The target here is an HTH arsR-type domain-containing protein from Bacteria, and the sequence shown may be one domain of it. Proteins of the ArsR family are typically DNA-binding regulators of transcription.

Target sequence: MEVKVSSSPFGGRTRTRALLALRLLGESYPRELARLLEAPLSGVQKALASLERDGLVAARSLGRTRVFRIEPRYFAFDALQRFLERLAEPEADLRARVAALRRRPRRTGKPL

The chemical problem is a mixed surface. The site offers greasy and aromatic side chains, among them target Phe10, Leu19, Leu56, Tyr74, Phe75, Phe83 and Leu87. Set among them are the positive charges of target Arg13, Arg15 and Arg86, with one acid, target Asp54. A binder has to cover the greasy part with greasy side chains and still give the arginines something they can pair with.

The binder is a minibinder of three helices. In the starting design, helices 1 and 2 make the contacts and helix 3 has no steady contact with the target.

Starting design: QEEEEEEEEAEQLKIFIRFLMEIIEESKDEEVIRIILELLESLAKEAKGKAKKLLESALEELEKVAKKA

Co-folded model of the target and the binder:
């Protein structure tokens, strides 16, 4: 129970963890992030909306799903990317879960 | 016109700095603080005008926090 001293139920920690996950995945959608972070979907959606409002993430539509990524037009995009990468380095559990997701087979030409 | 763009960048930077300070309060990890210091120093080196002043002010505040640890 490490979060009680530093974050709200839907606020700071989920926002930070969502950003870290997006750095590691490249892009993701809310239900995938909720599974990855083991957080309620509504909390993830609130965190993503908050990040989008702050200009830190961008969304695009892919069919019926909104797909999020770190805002590529962020004025300090490269610095933000490096920062998140370094911040994610000690997050062994999160990195392992992302690696497990990426082990899904990607056939040549599929979604490319 | 160009000053309006500078004001928008400064406002986005304030939001980002606040986000960074929240991360520090949540983690209380010396390594996280150092990573954030490096980020702010790097940004301050490149910044001009209002953005530079904001970054320098944030660095002063964060260095106080880092020295307490």
């Amino acid at each position: 129970m490490e979060v009680k001293v530093s974050s709200s139920p839907f606020g700071g920690r989920t926002r930070t963890r969502a950003l870290l996950a997006l750095r590691l995945l490249g892009e993701s959608y809310p239900r995938e992030l909720a599974r990855l972070l083991e957080a309620p979907l509504s909390g993830v959606q609130k965190a993503l909306a908050s990040l989008e409002r702050d200009g830190l993430v961008a969304a695009r539509s892919l069919g019926r799903t909104r797909v999020f990524r770190i805002e590529p037009r962020y004025f300090a995009f490269d610095a933000l990317q490096r920062f998140l990468e370094r911040l994610a380095e000690p997050e062994a559990d999160l990195r392992a879960r992302v690696a497990a997701l990426r082990r899904r087979p990607r056939r040549t030409g599929k979604p490319l | 016109q160009e000053e309006e763009e500078e004001e928008e960048e400064a406002e986005q930077l304030k939001i980002f700095i606040r986000f960074l300070m929240e991360i520090i309060e949540e983690s209380k990890d010396e390594e996280v603080i150092r990573i954030i210091l490096e980020l702010l120093e790097s940004l301050a080196k490149e910044a001009k005008g209002k953005a530079k002043k904001l970054l320098e002010s944030a660095l002063e505040e964060l260095e106080k926090v880092a020295k307490k640890a």

Structures and outcomes alike are computed: what follows reports how binding is predicted to change, and nobody has measured it. Each variant is compared with the working design, meaning the best one so far. Try to answer each question before reading on.

Would you kindly tell me whether the L20V/I35D variant is a gain or a loss for binding, in your view?

Prediction: Seemingly a loss. In the working design, binder Leu20 on helix 1 packs against target Phe83, and binder Ile35 on helix 2 packs against target Phe83 and Arg86. The model can't place Val20 or Asp35 reliably, so their new contacts are unknown. A likely reason is that Asp35 brings a charge to the aromatic face of Phe83, where a greasy side chain sat before. The two mutations aren't tested apart, and the working design is unchanged.

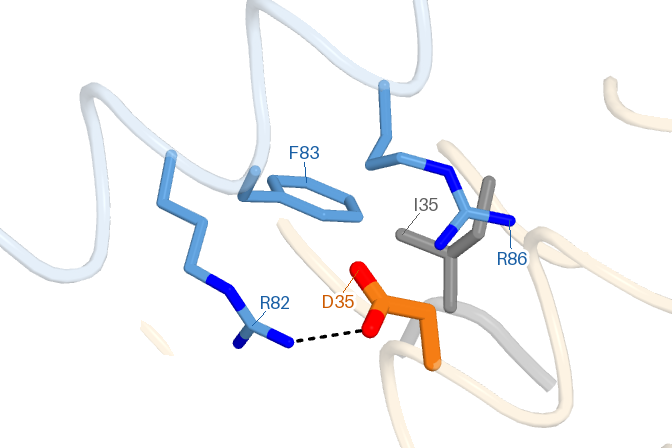
Close-up of I35D near target Arg82, Phe83 and Arg86, with the old side chain in gray, the new one in orange and the target's residues in blue. These views use one predicted model apiece and draw its polar contacts as dashes; only those that persist from model to model count as bonds in the text.

Could F16L/S57E weaken the interaction with the target?

Prediction: Unlikely; it should strengthen it. Binder Phe16, on helix 1, packs against target Leu56, Tyr74 and Leu80, while the smaller Leu16 only grazes Tyr74. Position 57, on helix 3, has no steady target contact as Ser or as Glu. Judged by contacts alone this looks like a step back, so the contacts don't explain the gain, and neither mutation can claim it. Both are carried into the working design.

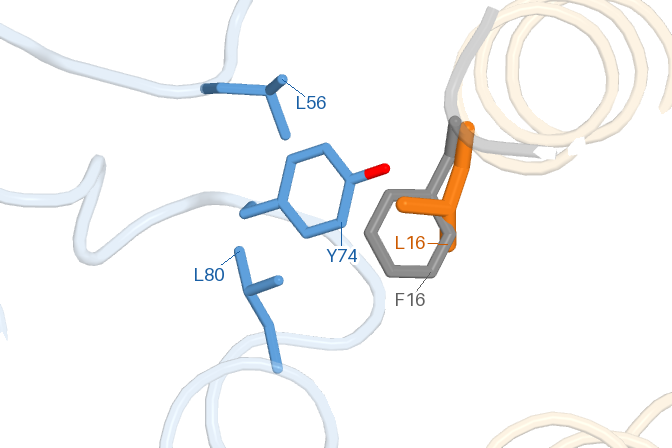
Close-up of F16L near target Leu56, Tyr74 and Leu80.

Does L16T/L20R/D29N bring about stronger binding than that of the working design?

Prediction: No, binding weakens, and by a wide margin. Binder Leu16 grazes target Tyr74 and binder Leu20 packs against target Phe83; Asp29, in a loop, has no steady target contact. None of the three new side chains gets a reliable position in the model. The probable trouble is polarity: Thr16 and especially the charged Arg20 replace greasy side chains on a greasy part of the site. The working design keeps Leu16, Leu20 and Asp29.

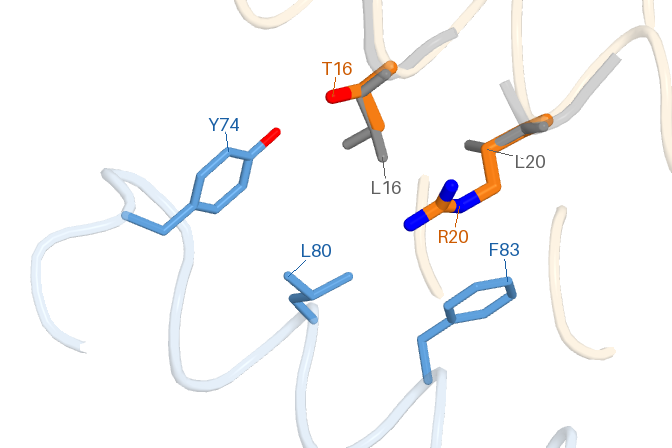
Close-up of L16T and L20R near target Tyr74, Leu80 and Phe83, with the variant laid onto the earlier design's pose.

Comment on whether F19T/R34D/I35W favours or disfavours binding to the target.

Prediction: It strongly disfavours binding. Binder Phe19, on helix 1, packs against target Arg15, Thr16 and Leu19, and binder Ile35 against target Phe83 and Arg86. Binder Arg34, on helix 2, sits close to target Arg86, which carries the same charge. On charge alone Asp34 ought to help, so the loss probably comes from elsewhere, perhaps from the smaller, more polar Thr19. The new side chains have no dependable placement, so this stays open. The working design stands.

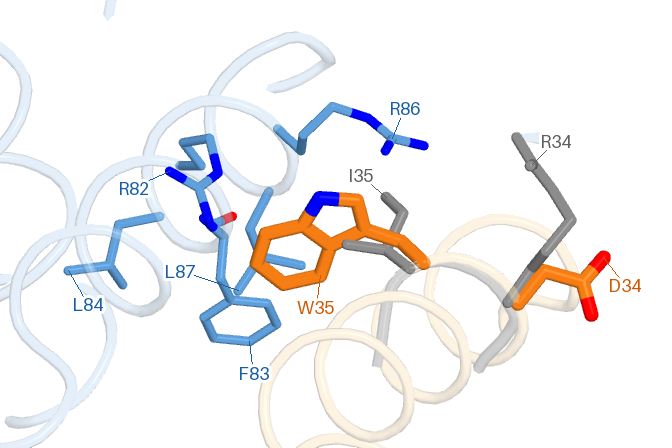
Close-up of R34D and I35W near target Arg82, Phe83, Leu84, Arg86 and Leu87, with the variant laid onto the earlier design's pose.

Would you kindly tell me whether the R34D/L39I variant is a gain or a loss for binding, in your view?

Prediction: Seemingly a loss, and a large one. Binder Arg34 again starts beside the like-charged target Arg86, and binder Leu39, also on helix 2, packs against target Ala79 and Phe83. Neither Asp34 nor Ile39 is placed with confidence. The known contacts don't explain the result: Asp34 should suit Arg86, and Ile39 is as greasy as Leu39. Asp34 has now appeared in two variants, but never alone, so it can't be blamed outright. Nothing is carried forward.

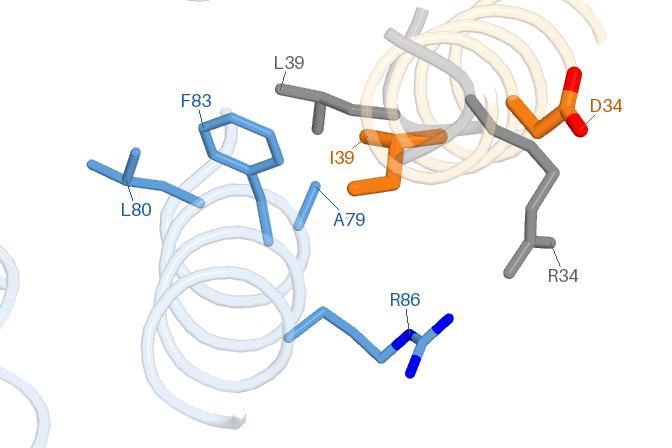
Close-up of R34D and L39I near target Ala79, Leu80, Phe83 and Arg86.

Could M21F/E22G/I35L weaken the interaction with the target?

Prediction: Unlikely; it should strengthen it. Position 21, on helix 1, has no steady target contact as Met or as Phe. Binder Glu22 forms a salt bridge with target Arg15, and Gly22, having no side chain, gives that up. Leu35 keeps the packing of Ile35 on target Phe83 and Arg86 and adds target Leu87. That extra greasy contact may outweigh the lost salt bridge, although the three mutations aren't tested separately. All three join the working design.

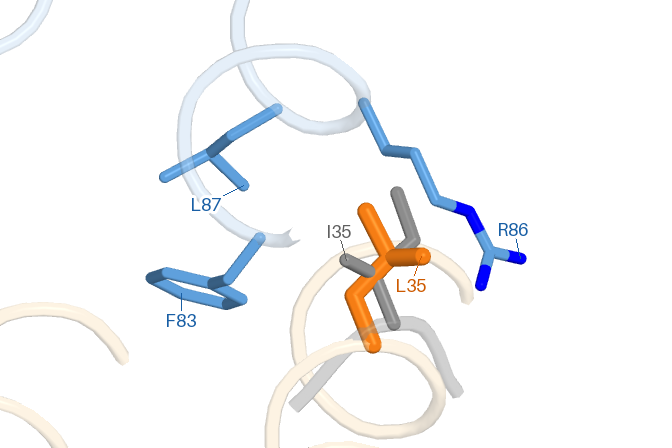
Close-up of I35L near target Phe83, Arg86 and Leu87.

Does E26R/E38M/L39V bring about stronger binding than that of the working design?

Prediction: No, binding weakens greatly. Binder Glu26, on helix 1, packs against target Arg13 and forms a salt bridge with it. Binder Glu38, on helix 2, does the same job of charge pairing with target Arg86, while Leu39 packs against target Ala79 and Phe83. The replacements can't be placed reliably. Charge offers a likely reason: Arg26 would face another arginine, and Met38 has no charge to offer Arg86. The working design keeps both acids and Leu39.

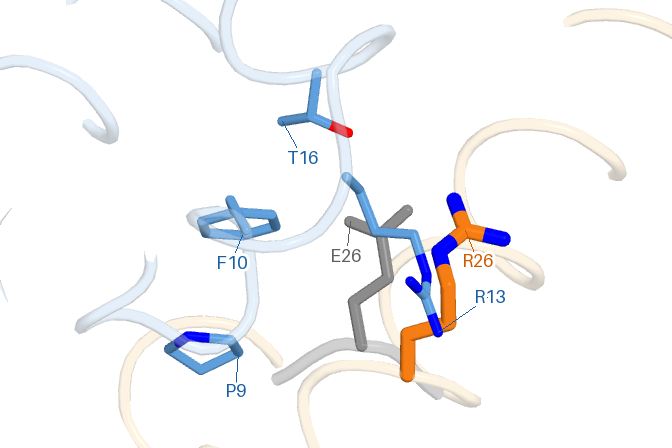
Close-up of E26R near target Pro9, Phe10, Arg13 and Thr16.

Comment on whether L43I favours or disfavours binding to the target.

Prediction: It does neither; binding should stay about the same. Binder Leu43, on helix 2, brushes target Ala76 and Ala79, whereas Ile43 packs against Ala76. The two side chains are equally greasy and the same size, which probably accounts for the small effect. With no gain to keep, the working design retains Leu43.

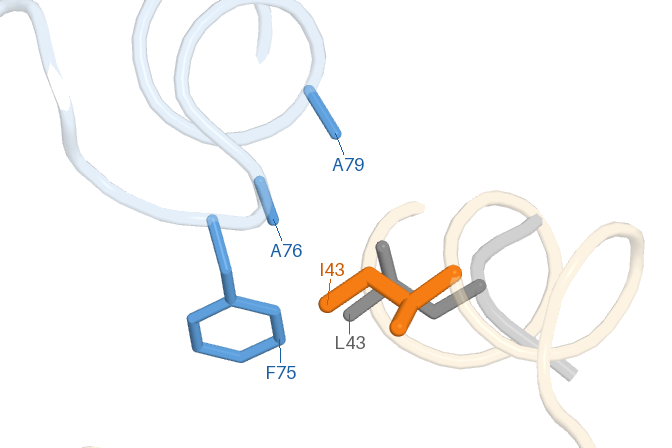
Close-up of L43I near target Phe75, Ala76 and Ala79.

Would you kindly tell me whether the E26L/S27V/V32A variant is a gain or a loss for binding, in your view?

Prediction: Seemingly a loss. Leu26 still packs against target Arg13, and now Gly12, but the salt bridge made by Glu26 is gone. The side chain of binder Ser27, on helix 1, hydrogen-bonds to the backbone of target Pro9; Val27 can't, and has no steady contact. On helix 2, Val32 packs against target Leu87, which the smaller Ala32 only brushes. Binder Ile23 gains contact with Leu87, but that seems too little to offset the lost polar partners. The working design is unchanged.

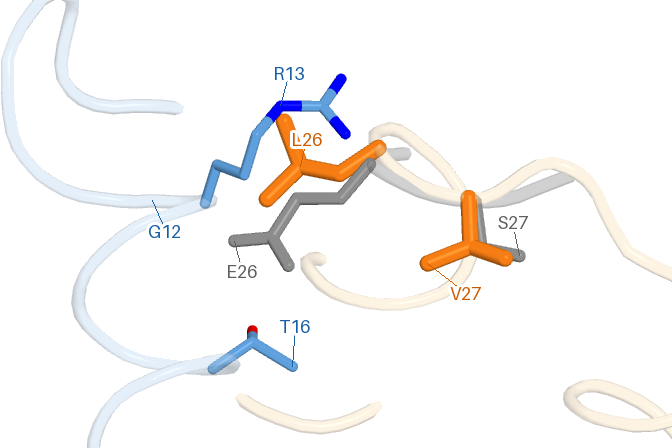
Close-up of E26L and S27V near target Gly12, Arg13 and Thr16, with the old binder laid onto the new pose.

Could L20A/I36Y weaken the interaction with the target?

Prediction: Yes, it likely weakens it, and by a lot. Binder Leu20 on helix 1 and binder Ile36 on helix 2 both pack against target Phe83, so this variant alters two of that ring's neighbours at once. The model settles on no clear position for Ala20 or Tyr36. Size is a plausible reason, since Ala20 is much smaller than Leu and Tyr36 much bulkier than Ile. Which one matters more can't be told, and neither is kept.

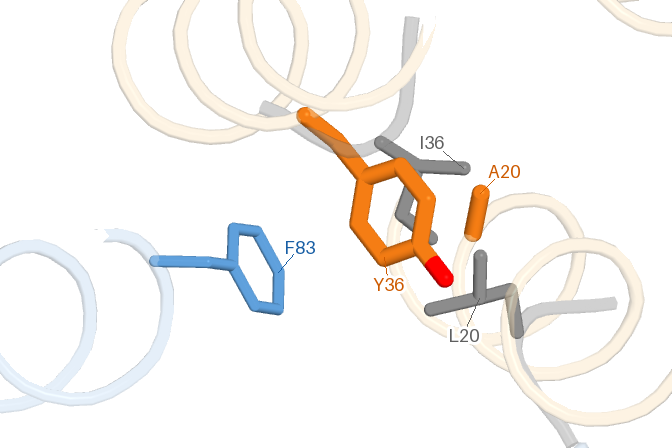
Close-up of L20A and I36Y near target Phe83.

Does L13G/L20I/E26Q bring about stronger binding than that of the working design?

Prediction: No, binding weakens sharply. Binder Leu13, on helix 1, packs against target Phe75, but Gly13 hardly reaches it. Ile20 loses the steady contact that Leu20 has with target Phe83. Gln26 only skims target Phe10 and Arg13, without the salt bridge. Binder Gln12 does gain packing on target Tyr74 and a side-chain hydrogen bond to the backbone of target Phe75. Those gains probably can't replace the greasy contact and charge pairing lost together. The working design stays put.

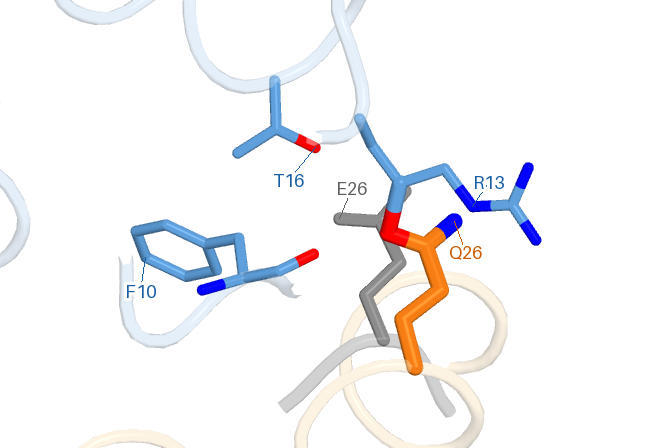
Close-up of E26Q near target Phe10, Arg13 and Thr16.

Comment on whether L16V/L39N favours or disfavours binding to the target.

Prediction: It strongly disfavours binding. In the current working design binder Leu16 packs against target Tyr74, and binder Leu39 against target Ala79 and Phe83. Val16 and Asn39 are both left without a trustworthy position. The likelier culprit is Asn39, a polar side chain where a greasy one met a greasy surface, but the pair isn't separated. Both leucines remain.

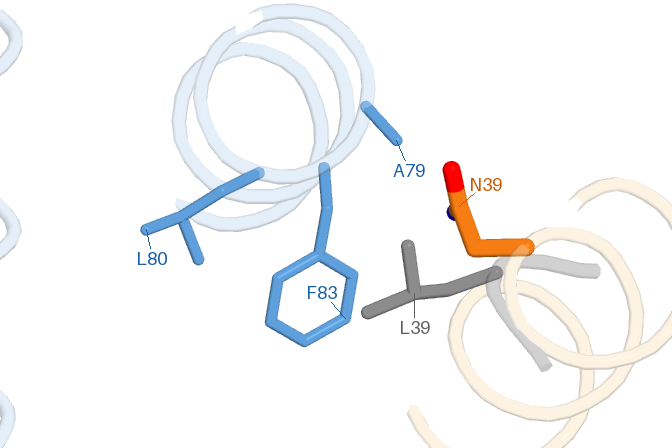
Close-up of L39N near target Ala79, Leu80 and Phe83, with the variant laid onto the earlier design's pose.

Would you kindly tell me whether the L13F variant is a gain or a loss for binding, in your view?

Prediction: Seemingly a gain. Leu13 and Phe13 both pack against target Phe75, and with Phe13 in place binder Leu16 packs there too. The larger, aromatic side chain probably offers Phe75 more greasy surface. As this is a single mutation, the predicted gain belongs to it. Phe13 enters the working design.

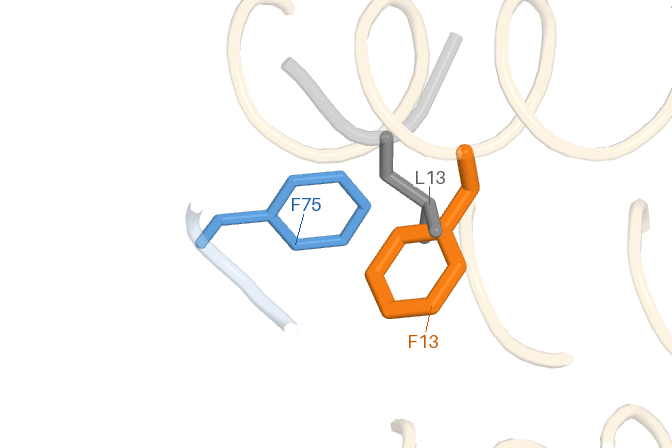
Close-up of L13F near target Phe75.

Could I15L/I23M weaken the interaction with the target?

Prediction: Yes, it likely weakens it. Binder Ile15, on helix 1, packs against target Asp54, and Leu15 only skims it. Further along the helix, Met23 keeps the contacts of Ile23 with target Thr16 and Phe83 and adds target Leu87. The looser fit at Asp54 may contribute to the loss, but the two mutations come as a pair. The extra contact at position 23 isn't enough to rescue the variant, and both isoleucines stay.

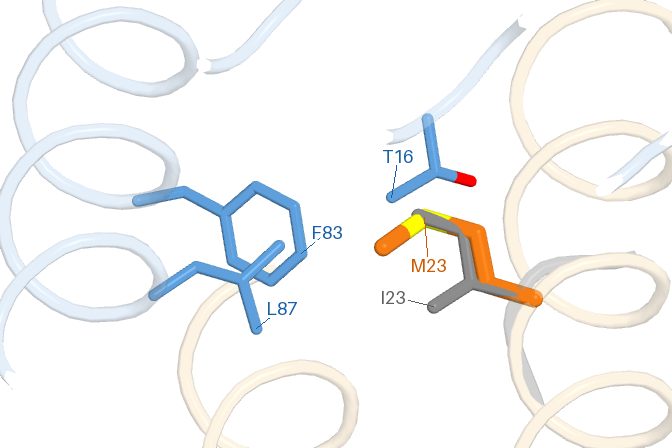
Close-up of I23M near target Thr16, Phe83 and Leu87.

Does F19L/E31R bring about stronger binding than that of the working design?

Prediction: Yes, stronger binding results. Binder Leu19 packs against target Leu19 and Leu56, just as Phe19 does. Binder Glu31, on helix 2, has no steady target contact; the side chain of Arg31 hydrogen-bonds to the backbone of target Arg86 and Leu87 and packs against target Pro90. Binder Ile23 also picks up Leu87. The new contacts of Arg31 are the likeliest source of the gain, though F19L came with it. Both mutations are carried forward.

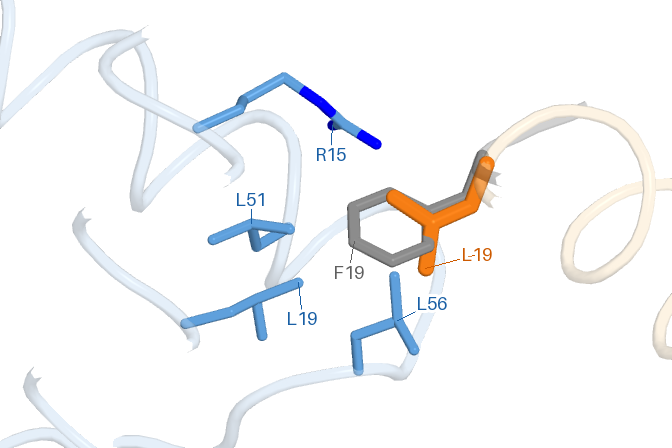
Close-up of F19L near target Arg15, Leu19, Leu51 and Leu56.

Comment on whether I17V/L43I favours or disfavours binding to the target.

Prediction: It strongly disfavours binding. Binder position 17, on helix 1, has no steady target contact as Ile or as Val, and Ile43 packs against target Ala76 where Leu43 only grazes it and Ala79. The contacts therefore don't explain the loss. L43I alone made little difference in an earlier working design, which points suspicion at I17V, but the background has changed since then. The working design keeps Ile17 and Leu43.

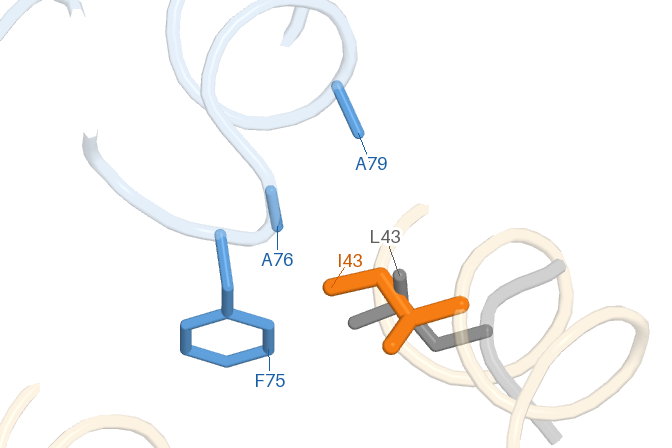
Close-up of L43I near target Phe75, Ala76 and Ala79.

Would you kindly tell me whether the E9N/I17V/R18P variant is a gain or a loss for binding, in your view?

Prediction: Seemingly a loss, and a heavy one. All three positions lie on helix 1, and none has a steady target contact beforehand. Asn9 gains packing on target Phe75, but binder Leu16 loses its hold on Phe75 and binder Leu19 its hold on target Leu56. Proline fits poorly inside a helix, so Pro18 may well disturb the helix that carries these leucines. I17V is present again, so the blame can't be fixed. No mutation is kept.

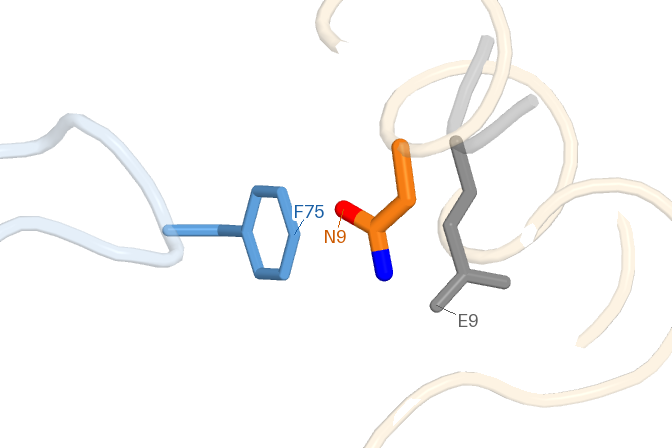
Close-up of E9N near target Phe75.

Could A51L weaken the interaction with the target?

Prediction: Yes, it likely weakens it. Binder Ala51, on helix 3, has no steady target contact. Leu51 brushes target Phe75, and binder Leu43 now packs against target Ala76 and Ala79. Contact increases while predicted binding falls, so the contacts don't explain this result. The loss does belong to A51L, the only mutation here, and the working design keeps Ala51.

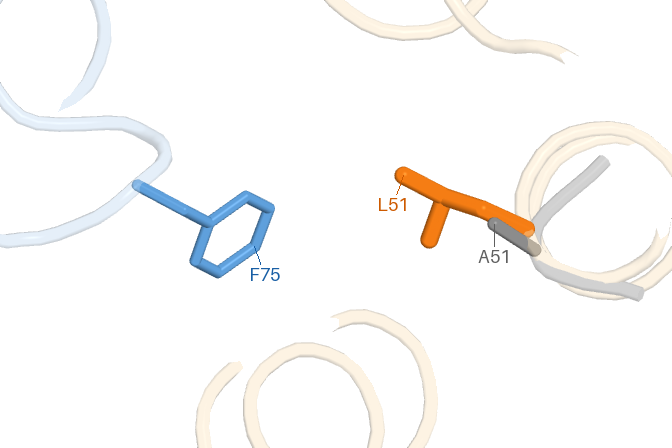
Close-up of A51L near target Phe75.

The working design at this point is the best of the series, and it is predicted to bind far better than the starting design. It carries L13F, F16L, F19L, M21F, E22G, E31R, I35L and S57E.

Final design: QEEEEEEEEAEQFKILIRLLFGIIEESKDERVIRLILELLESLAKEAKGKAKKLLEEALEELEKVAKKA

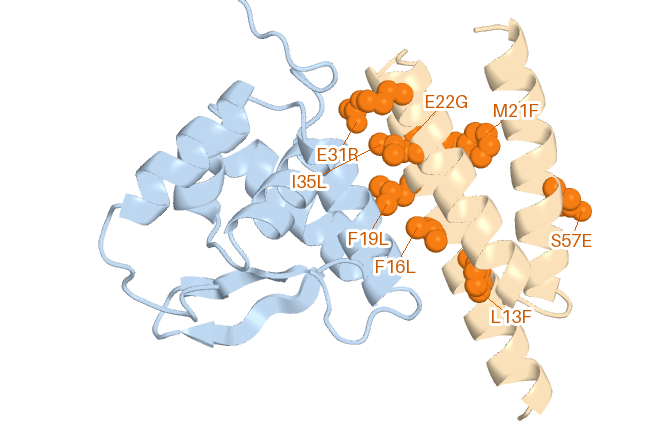
The whole final complex, with the target in pale blue, the binder in pale orange and the side chains that differ from the start as orange spheres.

What, then, does this target want from a binder? The predictions favor a greasy core around target Phe83, built from binder Leu20, Ile23, Leu35, Ile36 and Leu39. Every replacement tried at 20, 36 and 39 sits in a losing variant, including mild ones such as valine or isoleucine, though always beside other mutations. At 35, leucine appears in a gain, and aspartate and tryptophan in losses.

Near target Phe75, position 13 wants a large greasy side chain; Phe13 is the clearest lesson, because it was tested alone. Leucine serves at 16 and 19, where the more polar threonine appears only in losing variants.

Around this core, the arginines want acids. Glu26 beside target Arg13 and Glu38 beside target Arg86 are worth keeping, since every variant that replaces either is predicted to lose. Arg31 shows that a positive side chain can also work when it reaches backbone and Pro90, so charge has to be judged place by place. Asp34, sensible on charge alone, appears only in losing variants.

Avoid polar or charged side chains facing Phe83, proline within helix 1, and extra bulk at position 51. Treat Ile17 with care as well: it touches nothing on the target, yet both variants that change it are predicted to be much weaker. More contact is no guarantee of a better design, and where mutations came together, the next useful step is to test them one at a time.